Nanobody design notebook: DUF1330 domain-containing protein from Bacteroidota

Target, DUF1330 domain-containing protein: MATVVTRHKVGDAKAWIAGHQDRLDLFAPAITSYKAFQDMDDPNSVVLVIEVTDLELLGSIINDPKNQGIKDKHTVLEPITMSMEIIY
Starting nanobody: QVQLQESGGGLVQPGGSLRLSCAASGFTFSKYYMRWYRQAPGEEREFVAFISWSGRYTNYADSVKGRFTISRDNGKNTLYLQMNSLKPEDTAVYFCVAHIFSIGESWGQGTQVTVSS

Computed backbone of the complex, before any changes:
């Protein structure tokens, strides 16, 4: 199990925030939970801190072109950056 | 630098088969999600197939599901598309596409597939 952080821009922060349950449902096979954050200076810059059980599956869900409709509904803008936890 | 070179295209009769290959270099192939796209003349590029970095997860456009199989050999840095039961509507230029988070997409030059009697 790993902690992963994603960051991207959105076109409509309200639409993205309202998509919380869709996002949980979509990611469920690959994660146990996430926390969402909004940048204090740019309300259209969002972050997820994700507890991941299957990183390859999570990346597959995010990268699968068949999920573009959900990204468009929630106004997700590319690029989506993904950072791994550094473990000392 | 990402370099992708498709091969294996050609002329085939309806009902026939082809195997496309995509040779990858200039990057760590096993870290990339890979895709096949196609484009017929006058059409937009169309998603065909997707494969995760180890090959565990795949997905297909509805129009090719059951006929096409995406696979990869990370030891040979090569992506494949096995195309069976080919139809005239499969006629297109086929592109190999590499994707990694934060960097985006890199596209090959394409290989022509023509399905005609």
């Amino acid at each position: 199990m790993a902690t992963v952080v994603t960051r991207h821009k959105v076109g409509d922060a309200k639409a993205w925030i309202a998509g919380h349950q869709d996002r949980l449902d979509l990611f469920a096979p690959a994660i146990t939970s996430y926390k969402a954050f909004q940048d204090m200076d740019d309300p259209n810059s969002v972050v997820l801190v994700i507890e991941v059980t299957d990183l390859e599956l999570l990346g597959s869900i995010i990268n699968d072109p068949k999920n573009q409709g959900i990204k468009d509904k929630h106004t997700v803008l590319e690029p989506i950056t993904m950072s791994m936890e550094i473990i000392y | 630098q990402v370099q992708l070179q498709e091969s294996g295209g050609g002329l085939v009769q309806p009902g026939g088969s082809l195997r496309l290959s995509c040779a990858a270099s200039g990057f760590t192939f096993s870290k990339y999600y890979m895709r096949w796209y196609r484009q017929a003349p006058g059409e937009e590029r169309e998603f065909v197939a997707f494969i995760s970095w180890s090959g565990r997860y795949t997905n297909y456009a509805d129009s090719v599901k059951g006929r096409f199989t995406i696979s990869r050999d990370n030891g040979k840095n090569t992506l494949y598309l096995q195309m069976n039961s080919l139809k005239p509507e499969d006629t297109a230029v086929y592109f190999c596409v590499a994707h990694i988070f934060s960097i985006g997409e890199s596209w090959g030059q394409g290989t022509q597939v023509t399905v005609s009697s």

The structures and binding effects below are all judged in silico, from a model's view of each interface; none is measured.

Step 1. Two mutations enter the starting nanobody together: Arg35Tyr in CDR1 and Asn59Ser in CDR2. The binder's Arg35 side chain hydrogen-bonds to the backbone of the target's Asn63 and packs against the target's Pro65, while the binder's Asn59 hydrogen-bonds to the target's Asp64. The pair is predicted to be strongly advantageous and becomes the running best. Tyr35 and Ser59 keep all of these contacts, so the contact pattern does not explain the size of the gain, nor which mutation brings it.

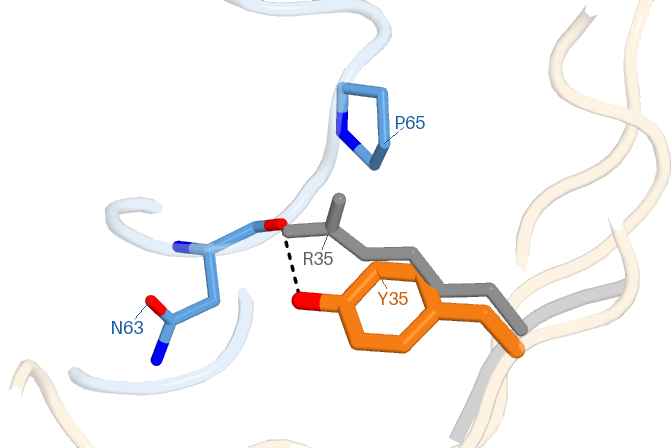
Arg35Tyr in close-up, with the old side chain in gray, the new one in orange and the target's Asn63 and Pro65 in blue. In every panel, a dashed line is a polar contact in that particular model; a bond that most other predictions lack is treated as absent in the text.

Step 2. Ser59Gln tests a longer side chain in CDR2. In the running best, the binder's Ser59 hydrogen-bonds to the target's Asp64. Predicted binding is sharply reduced, and the running best keeps Ser59. Gln59 still hydrogen-bonds to Asp64 and also packs on Asp64 and the target's Lys66, but the binder's Phe47 loses its packing on Lys66 and Phe50 loses its packing on Asp64. The longer side chain probably crowds these aromatic neighbors.

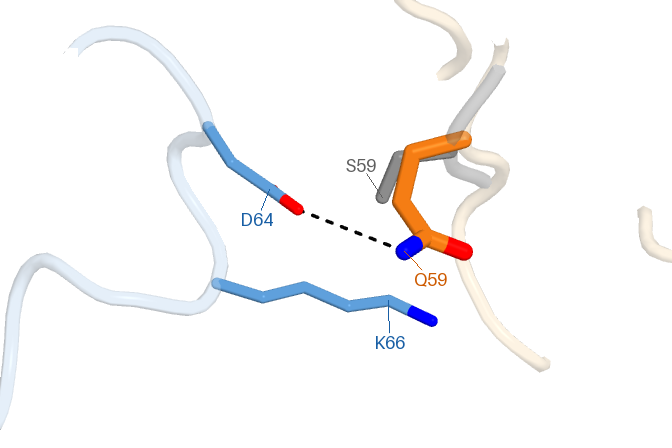
Ser59Gln in close-up, with the target's Asp64 and Lys66.

Step 3. Tyr35Leu in CDR1 and Phe50Leu in CDR2 are made together. The binder's Tyr35 hydrogen-bonds to the backbone of the target's Asn63 and packs on Pro65; its Phe50 packs on the target's Ser60, Asn63 and Asp64. Predicted binding is essentially unchanged, and the mutations are not carried forward. Leu35 keeps only the Pro65 packing and Leu50 gives up Ser60, while the binder's His99 gains packing on Asn63. Leucine is still greasy enough to cover much of the same surface, which may be why the pair is tolerated.

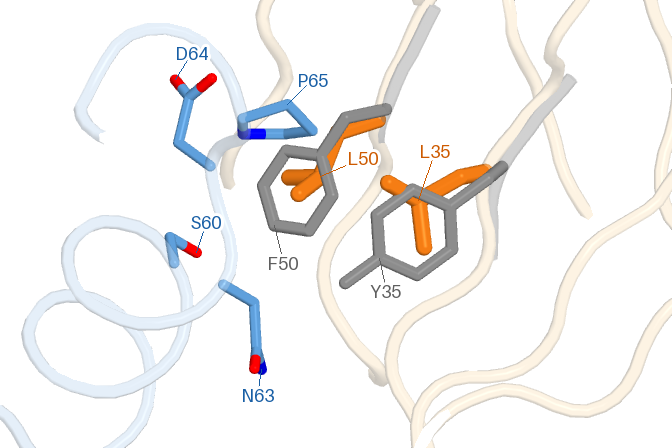
Tyr35Leu and Phe50Leu in close-up, with the target's Ser60, Asn63, Asp64 and Pro65.

Step 4. Tyr33Asp in CDR1 is paired with Ser59His in CDR2. The binder's Tyr33 hydrogen-bonds to the backbone of the target's Glu56 and packs on Gly59 and Ser60; Ser59 hydrogen-bonds to Asp64. The double mutant underperforms in silico, so the running best stands. Asp33 now hydrogen-bonds to the target's Asn63 but loses the packing, and His59 packs on Asp64 without the hydrogen bond. Packing by the binder's Phe47 on Lys66 and Phe50 on Asp64 also goes, as does the hydrogen bond from Trp53's backbone to Glu56. A negative charge near the acidic Glu56 is a plausible liability, though the two mutations are not separated.

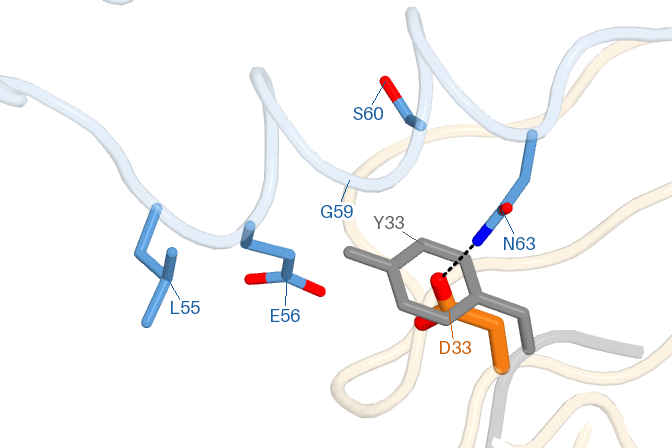
Tyr33Asp in close-up, with the target's Leu55, Glu56, Gly59, Ser60 and Asn63.

Step 5. Tyr33Phe in CDR1 comes with His99Phe in CDR3. Tyr33 has the contacts described in step 4, and the binder's His99 hydrogen-bonds to the target's Asn63. This pair is expected to be a weaker binder and is set aside. Phe33 packs on Gly59, Ser60 and Asn63, but Phe99 finds no lasting partner on the target. The binder's Phe50 loses Asn63 and its Phe101 loses Met82. Phenylalanine cannot replace histidine's hydrogen bond, a likely part of the cost.

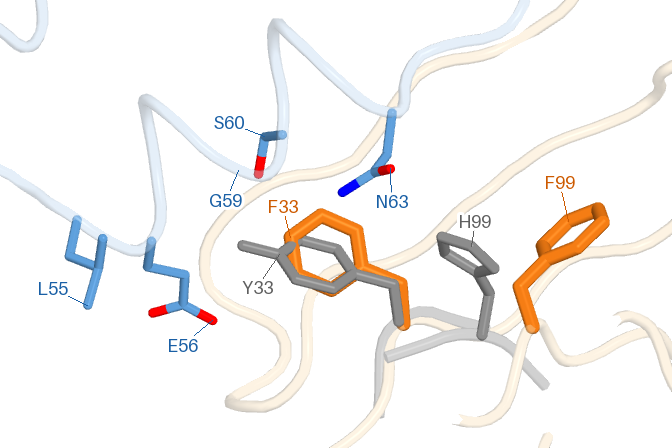
Tyr33Phe and His99Phe in close-up, with the target's Leu55, Glu56, Gly59, Ser60 and Asn63.

Step 6. Tyr57Ser in CDR2 and Phe101Leu in CDR3 are introduced together. The binder's Tyr57 hydrogen-bonds to the target's Asp54 and packs on Glu56 and Leu57; its Phe101 packs on Gly59 and Met82. The pair is predicted to be severely damaging and is not kept. The model settles on no reliable arrangement for the complex, so there are no new contacts to read. Both changes remove aromatic surface, which may matter, but their shares cannot be told apart.

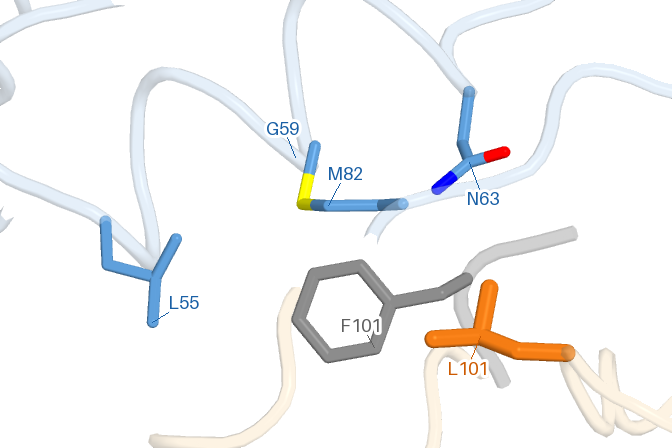
Phe101Leu laid onto the earlier design's pose, with the target's Leu55, Gly59, Asn63 and Met82.

Step 7. Ser54Arg and Tyr57Ala both fall in CDR2. The binder's Ser54 hydrogen-bonds to the target's Glu56 through both its side chain and its backbone, and Tyr57 holds Asp54, Glu56 and Leu57 as before. Predicted affinity decreases greatly, leaving the running best in place. The complex is not modelled with any confidence, so what Arg54 would touch is unknown. Alanine can supply neither tyrosine's ring nor its hydroxyl, a likely contribution to the loss.

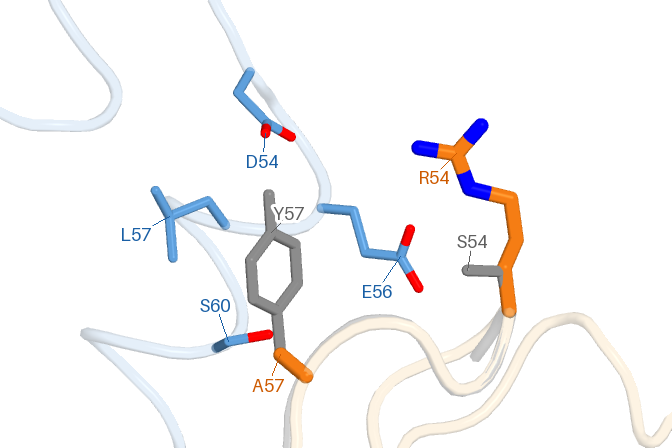
Ser54Arg and Tyr57Ala laid onto the earlier design's pose, with the target's Asp54, Glu56, Leu57 and Ser60.

Step 8. Trp53Tyr and Tyr57Asn are again two CDR2 mutations. The binder's Trp53 packs on the target's Leu55 and Glu56, and its backbone hydrogen-bonds to Glu56; Tyr57 has its usual contacts. In silico the double mutant falls far behind, and neither mutation is retained. The predicted placement is too uncertain to yield contacts. Asn57 is polar but has no ring to cover Leu57, a possible reason; the effect of Trp53Tyr stays hidden.

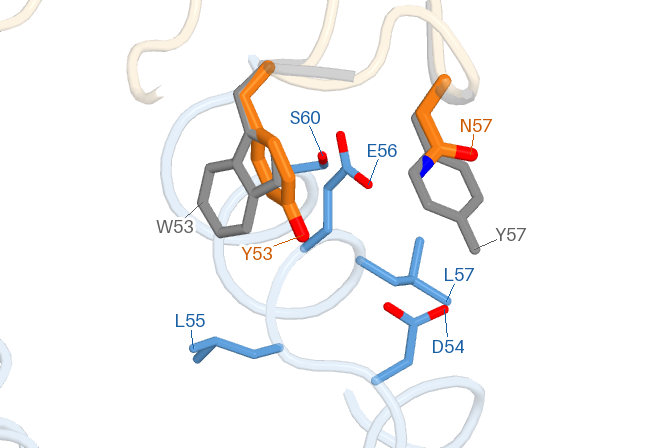
Trp53Tyr and Tyr57Asn laid onto the earlier design's pose, with the target's Asp54, Leu55, Glu56, Leu57 and Ser60.

Step 9. Tyr57Ile in CDR2 is combined with Phe101Ala in CDR3. The residues replaced are the Tyr57 that reaches Asp54, Glu56 and Leu57 and the Phe101 that packs on Gly59 and Met82. The outcome is a large predicted loss, and the running best is unchanged. No trustworthy binding arrangement emerges. Ile57 is hydrophobic but cannot hydrogen-bond to Asp54 through its side chain, while Ala101 offers little surface; either could contribute.

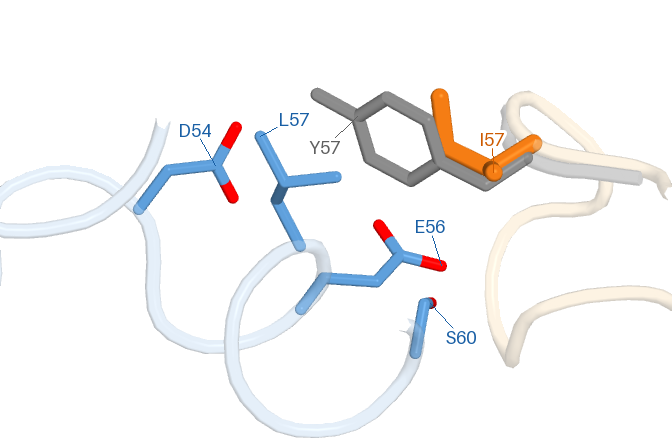
Tyr57Ile laid onto the earlier design's pose, with the target's Asp54, Glu56, Leu57 and Ser60.

Step 10. Tyr57Gln in CDR2 and Phe101Trp in CDR3 alter the same two positions, whose contacts are those given in step 6. The pair is expected to be a much weaker binder and is dropped. Here too the model offers no dependable interface. Trp101 is aromatic, so loss of aromatic character at 101 cannot be the explanation; its extra bulk or the missing ring at 57 might be.

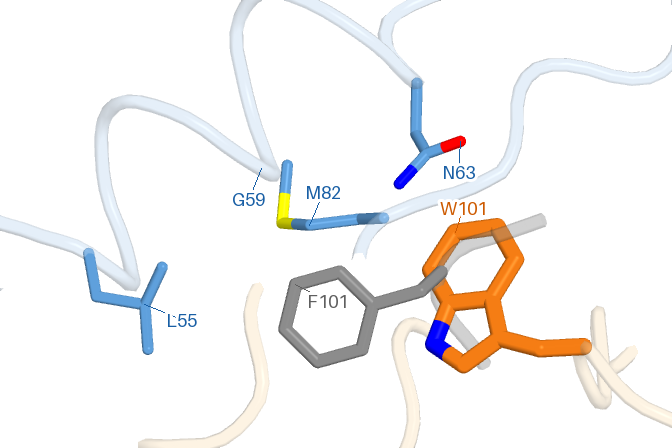
Phe101Trp laid onto the earlier design's pose, with the target's Leu55, Gly59, Asn63 and Met82.

Step 11. Phe50Trp stands alone, in CDR2. The binder's Phe50 packs on the target's Ser60, Asn63 and Asp64. This single mutation is predicted to be highly damaging, so Phe50 stays. Trp50 packs on Ser60 and Asp64 and adds a hydrogen bond to Asp64, yet it loses Asn63, and the binder's Phe47 no longer packs on Lys66. The larger ring system probably fits poorly here, outweighing the added hydrogen bond.

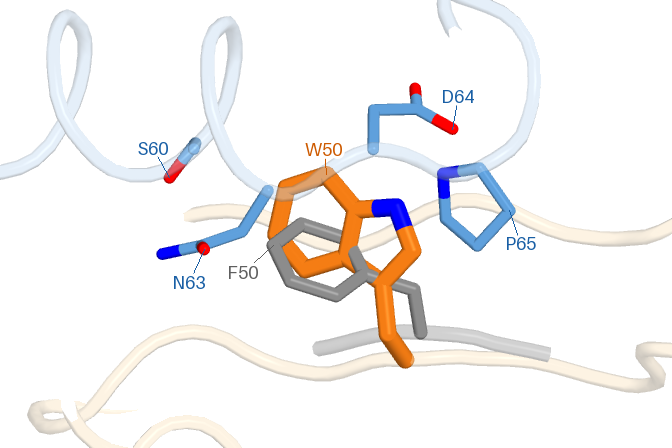
Phe50Trp in close-up, with the target's Ser60, Asn63, Asp64 and Pro65.

Step 12. Arg56Gly and Tyr57Arg change neighbors in CDR2. The binder's Arg56 forms salt bridges with the target's Asp54 and Glu56 and packs on Glu56, beside Tyr57 with its contacts to Asp54, Glu56 and Leu57. Predicted binding drops steeply, and the running best is kept. The modelled complex is too unsure to show whether Arg57 meets the acids. Moving the positive charge one position along evidently does not compensate in the model, perhaps because the tyrosine ring is lost as well.

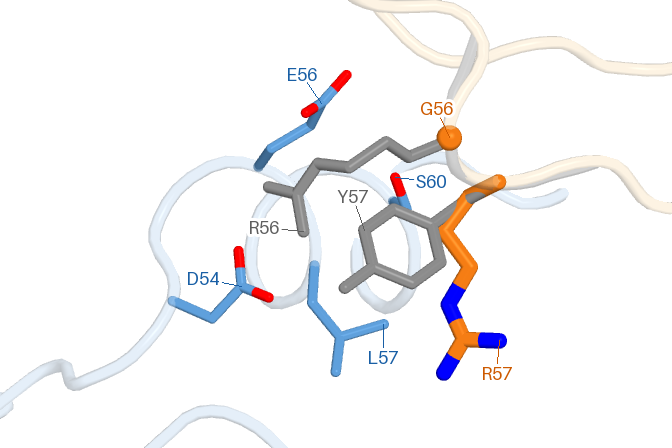
Arg56Gly and Tyr57Arg laid onto the earlier design's pose, with the target's Asp54, Glu56, Leu57 and Ser60.

Step 13. Ser59Asn in CDR2 joins Ser102Phe in CDR3. The binder's Ser59 hydrogen-bonds to the target's Asp64, and its Ser102 only grazes Ile80 and Thr81. Together they underperform in silico by a wide margin and go no further. Asn59 keeps the hydrogen bond and packs on Asp64; Phe102 packs on Ile80, Thr81 and Met82. Phe50, however, loses Asp64. Added bulk may disturb the surrounding fit, but the contacts do not show which mutation is responsible.

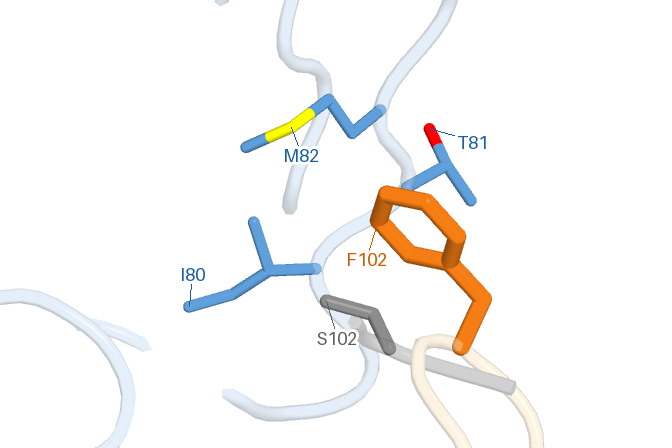
Ser102Phe in close-up, with the target's Ile80, Thr81 and Met82.

Step 14. Tyr33Phe is made alone in CDR1. The binder's Tyr33 hydrogen-bonds to the backbone of the target's Glu56 and packs on Gly59 and Ser60. The mutation outperforms the running best in silico and replaces it. Phe33 packs on Gly59 and Asn63, while the binder's Phe50 gains Pro65 and Phe101 gains Ile80. A ring without a polar hydroxyl probably suits this contact better. Since step 5 paired the same mutation with His99Phe on the same background, the loss there points to His99Phe.

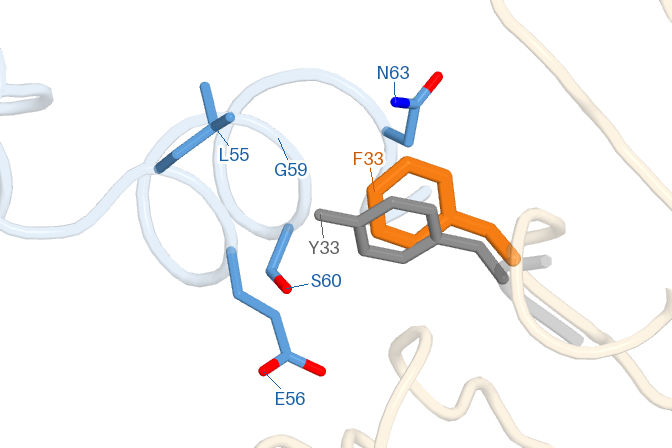
Tyr33Phe in close-up, with the target's Leu55, Glu56, Gly59, Ser60 and Asn63.

Step 15. Ser102Met is a single CDR3 mutation. The binder's Ser102 sits loosely near the target's Pro79, Ile80, Thr81 and Met82. It is predicted to be damaging, and the running best retains Ser102. Met102 makes no stable contact. Elsewhere, the binder's Phe50 loses packing on Asn63, Trp53 loses Leu55, and His99 loses its hydrogen bond to Asn63. The larger side chain may push the surrounding contacts out of place.

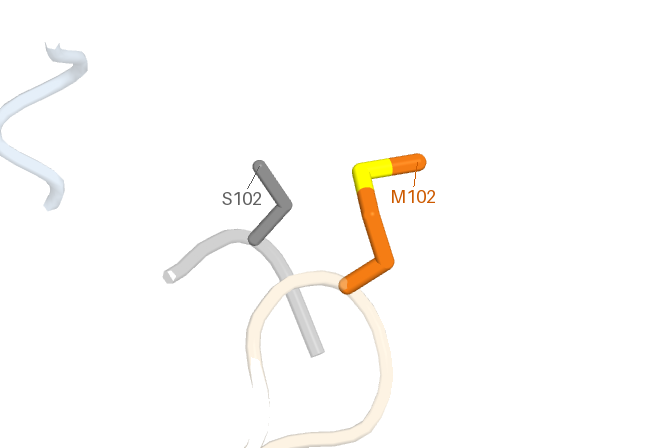
Ser102Met, with the old binder laid onto the new pose and no target residue close enough to be drawn.

Step 16. Tyr35Phe in CDR1 accompanies Arg56Gln in CDR2. The binder's Tyr35 hydrogen-bonds to the backbone of the target's Asn63 and packs on Pro65; Arg56 forms salt bridges with Asp54 and Glu56. Predicted affinity falls heavily, so both mutations are left behind. Phe35 keeps only Pro65, and Gln56 makes just slight contact with Glu56. Phe50 also loses Asn63, and Phe101 loses Ile80. Neutral glutamine cannot form the salt bridges, a likely share of the damage.

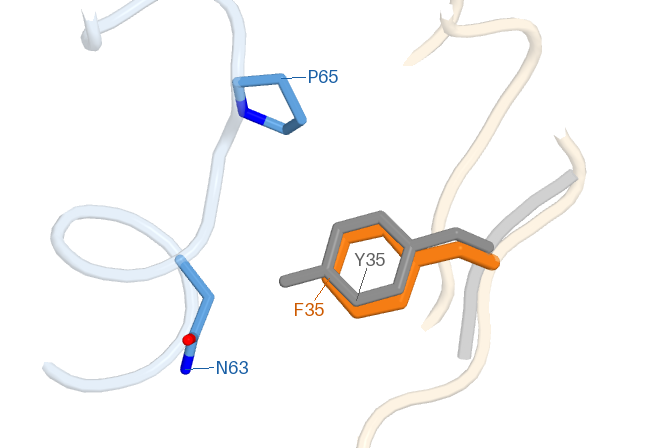
Tyr35Phe in close-up, with the target's Asn63 and Pro65.

Step 17. Ile100Ser and Ile103Ser are both in CDR3. Neither isoleucine of the binder has a lasting contact with the target. The pair is predicted to be advantageous and becomes the running best. The new serines do not touch the target either, and the one recorded shift, the binder's Lys65 coming near the like-charged Lys66 of the target, would not favor binding. The contacts therefore leave the gain unexplained.

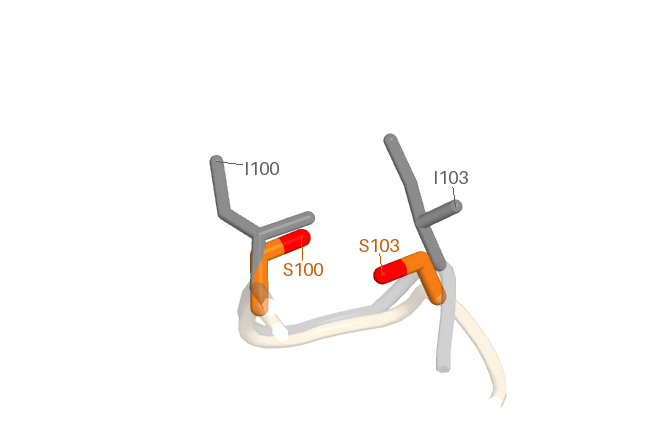
Ile100Ser and Ile103Ser in close-up, with no target residue close enough to be drawn.

Step 18. Phe50Ser returns to CDR2. The binder's Phe50 now packs on the target's Ser60, Asn63, Asp64 and Pro65. Predicted binding is reduced, and Phe50 is retained. Ser50 has no steady contact; the binder's Phe33 loses Asn63, and Arg56 loses its packing on Glu56. Lys65 also moves away from Lys66, but this relief does not rescue the design. A small polar side chain probably leaves the surface under Phe50 uncovered.

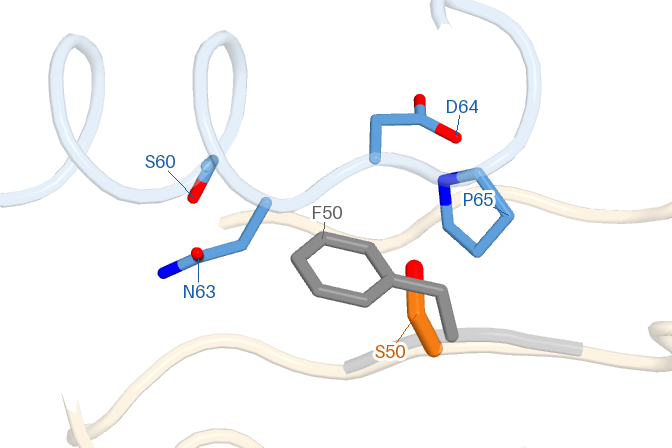
Phe50Ser in close-up, with the target's Ser60, Asn63, Asp64 and Pro65.

Step 19. Tyr57Ala is tested by itself in CDR2. The binder's Tyr57 hydrogen-bonds to the target's Asp54 and packs on Asp54, Glu56 and Leu57. The mutation is predicted to be severely damaging, and the running best stays as it is. No confident interface is modelled. With no partner mutation to share the blame, the result supports a need for tyrosine's ring, its hydroxyl or both.

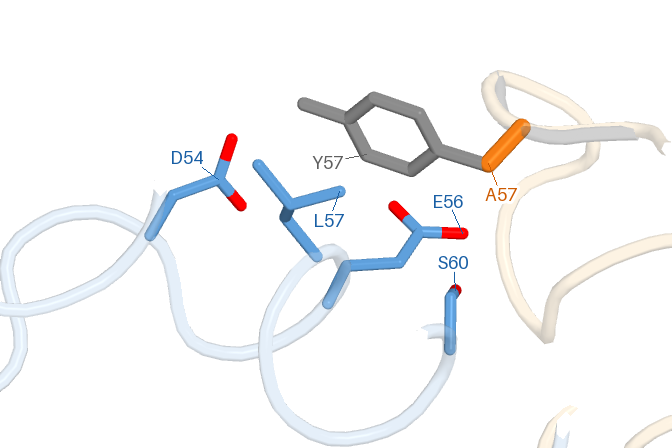
Tyr57Ala laid onto the earlier design's pose, with the target's Asp54, Glu56, Leu57 and Ser60.

The overall best is the running best from step 17, carrying Arg35Tyr, Asn59Ser, Tyr33Phe, Ile100Ser and Ile103Ser. It is predicted to be a far stronger binder than the starting nanobody.

Final nanobody: QVQLQESGGGLVQPGGSLRLSCAASGFTFSKYFMYWYRQAPGEEREFVAFISWSGRYTSYADSVKGRFTISRDNGKNTLYLQMNSLKPEDTAVYFCVAHSFSSGESWGQGTQVTVSS

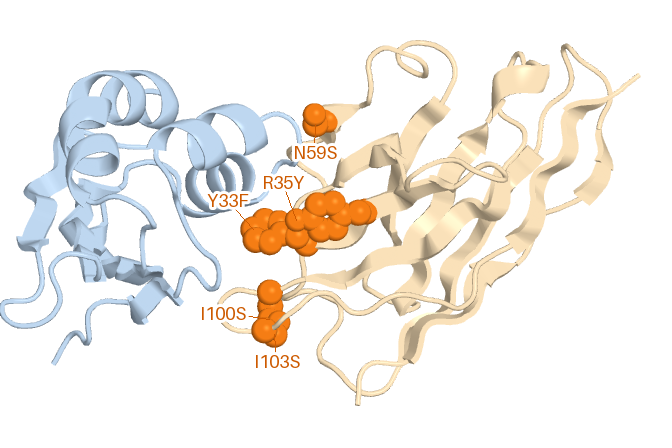
The whole final complex, with the target in pale blue, the binder in pale orange and the side chains that differ from the start as orange spheres.

What this target wants from a binder, as far as the predictions favor it, is an aromatic surface flanked by polar and charged contacts. Tyr57 is the clearest requirement: every replacement is heavily damaging, including alanine alone. It serves the target's Asp54, Glu56 and Leu57. Beside it, Arg56 offers a positive charge to Asp54 and Glu56; both replacements fail, but always with a second mutation. Ser54 and Trp53 also contact Glu56, though their own contributions remain untested in isolation.

At position 50, the predictions favor a hydrophobic side chain of moderate size. Tryptophan and serine each do harm alone, while leucine is tolerated alongside Tyr35Leu. At 33, phenylalanine beats tyrosine, and aspartate does poorly in a pair. His99 is worth keeping for its hydrogen bond to Asn63. Phe101 packs well, but its replacements were all tested with changes at 57, so its importance is unproven.

Tyr35 and Ser59 arrive together in a large gain. Leucine at 35 is tolerated in a pair, so the tyrosine hydroxyl is not shown to be essential. At 59, small serine is preferred to glutamine; histidine and asparagine fare badly only in pairs. Ser102 is best left small, since methionine alone is damaging. Serines at 100 and 103 help as a pair, for reasons the contacts do not reveal.

The main things to avoid are losing the tyrosine at 57, adding bulk at 50, 59 or 102, and trading away the positive charge that faces the target's acids. A new contact is not enough by itself: several mutations gain one and still lose predicted binding when neighboring contacts give way.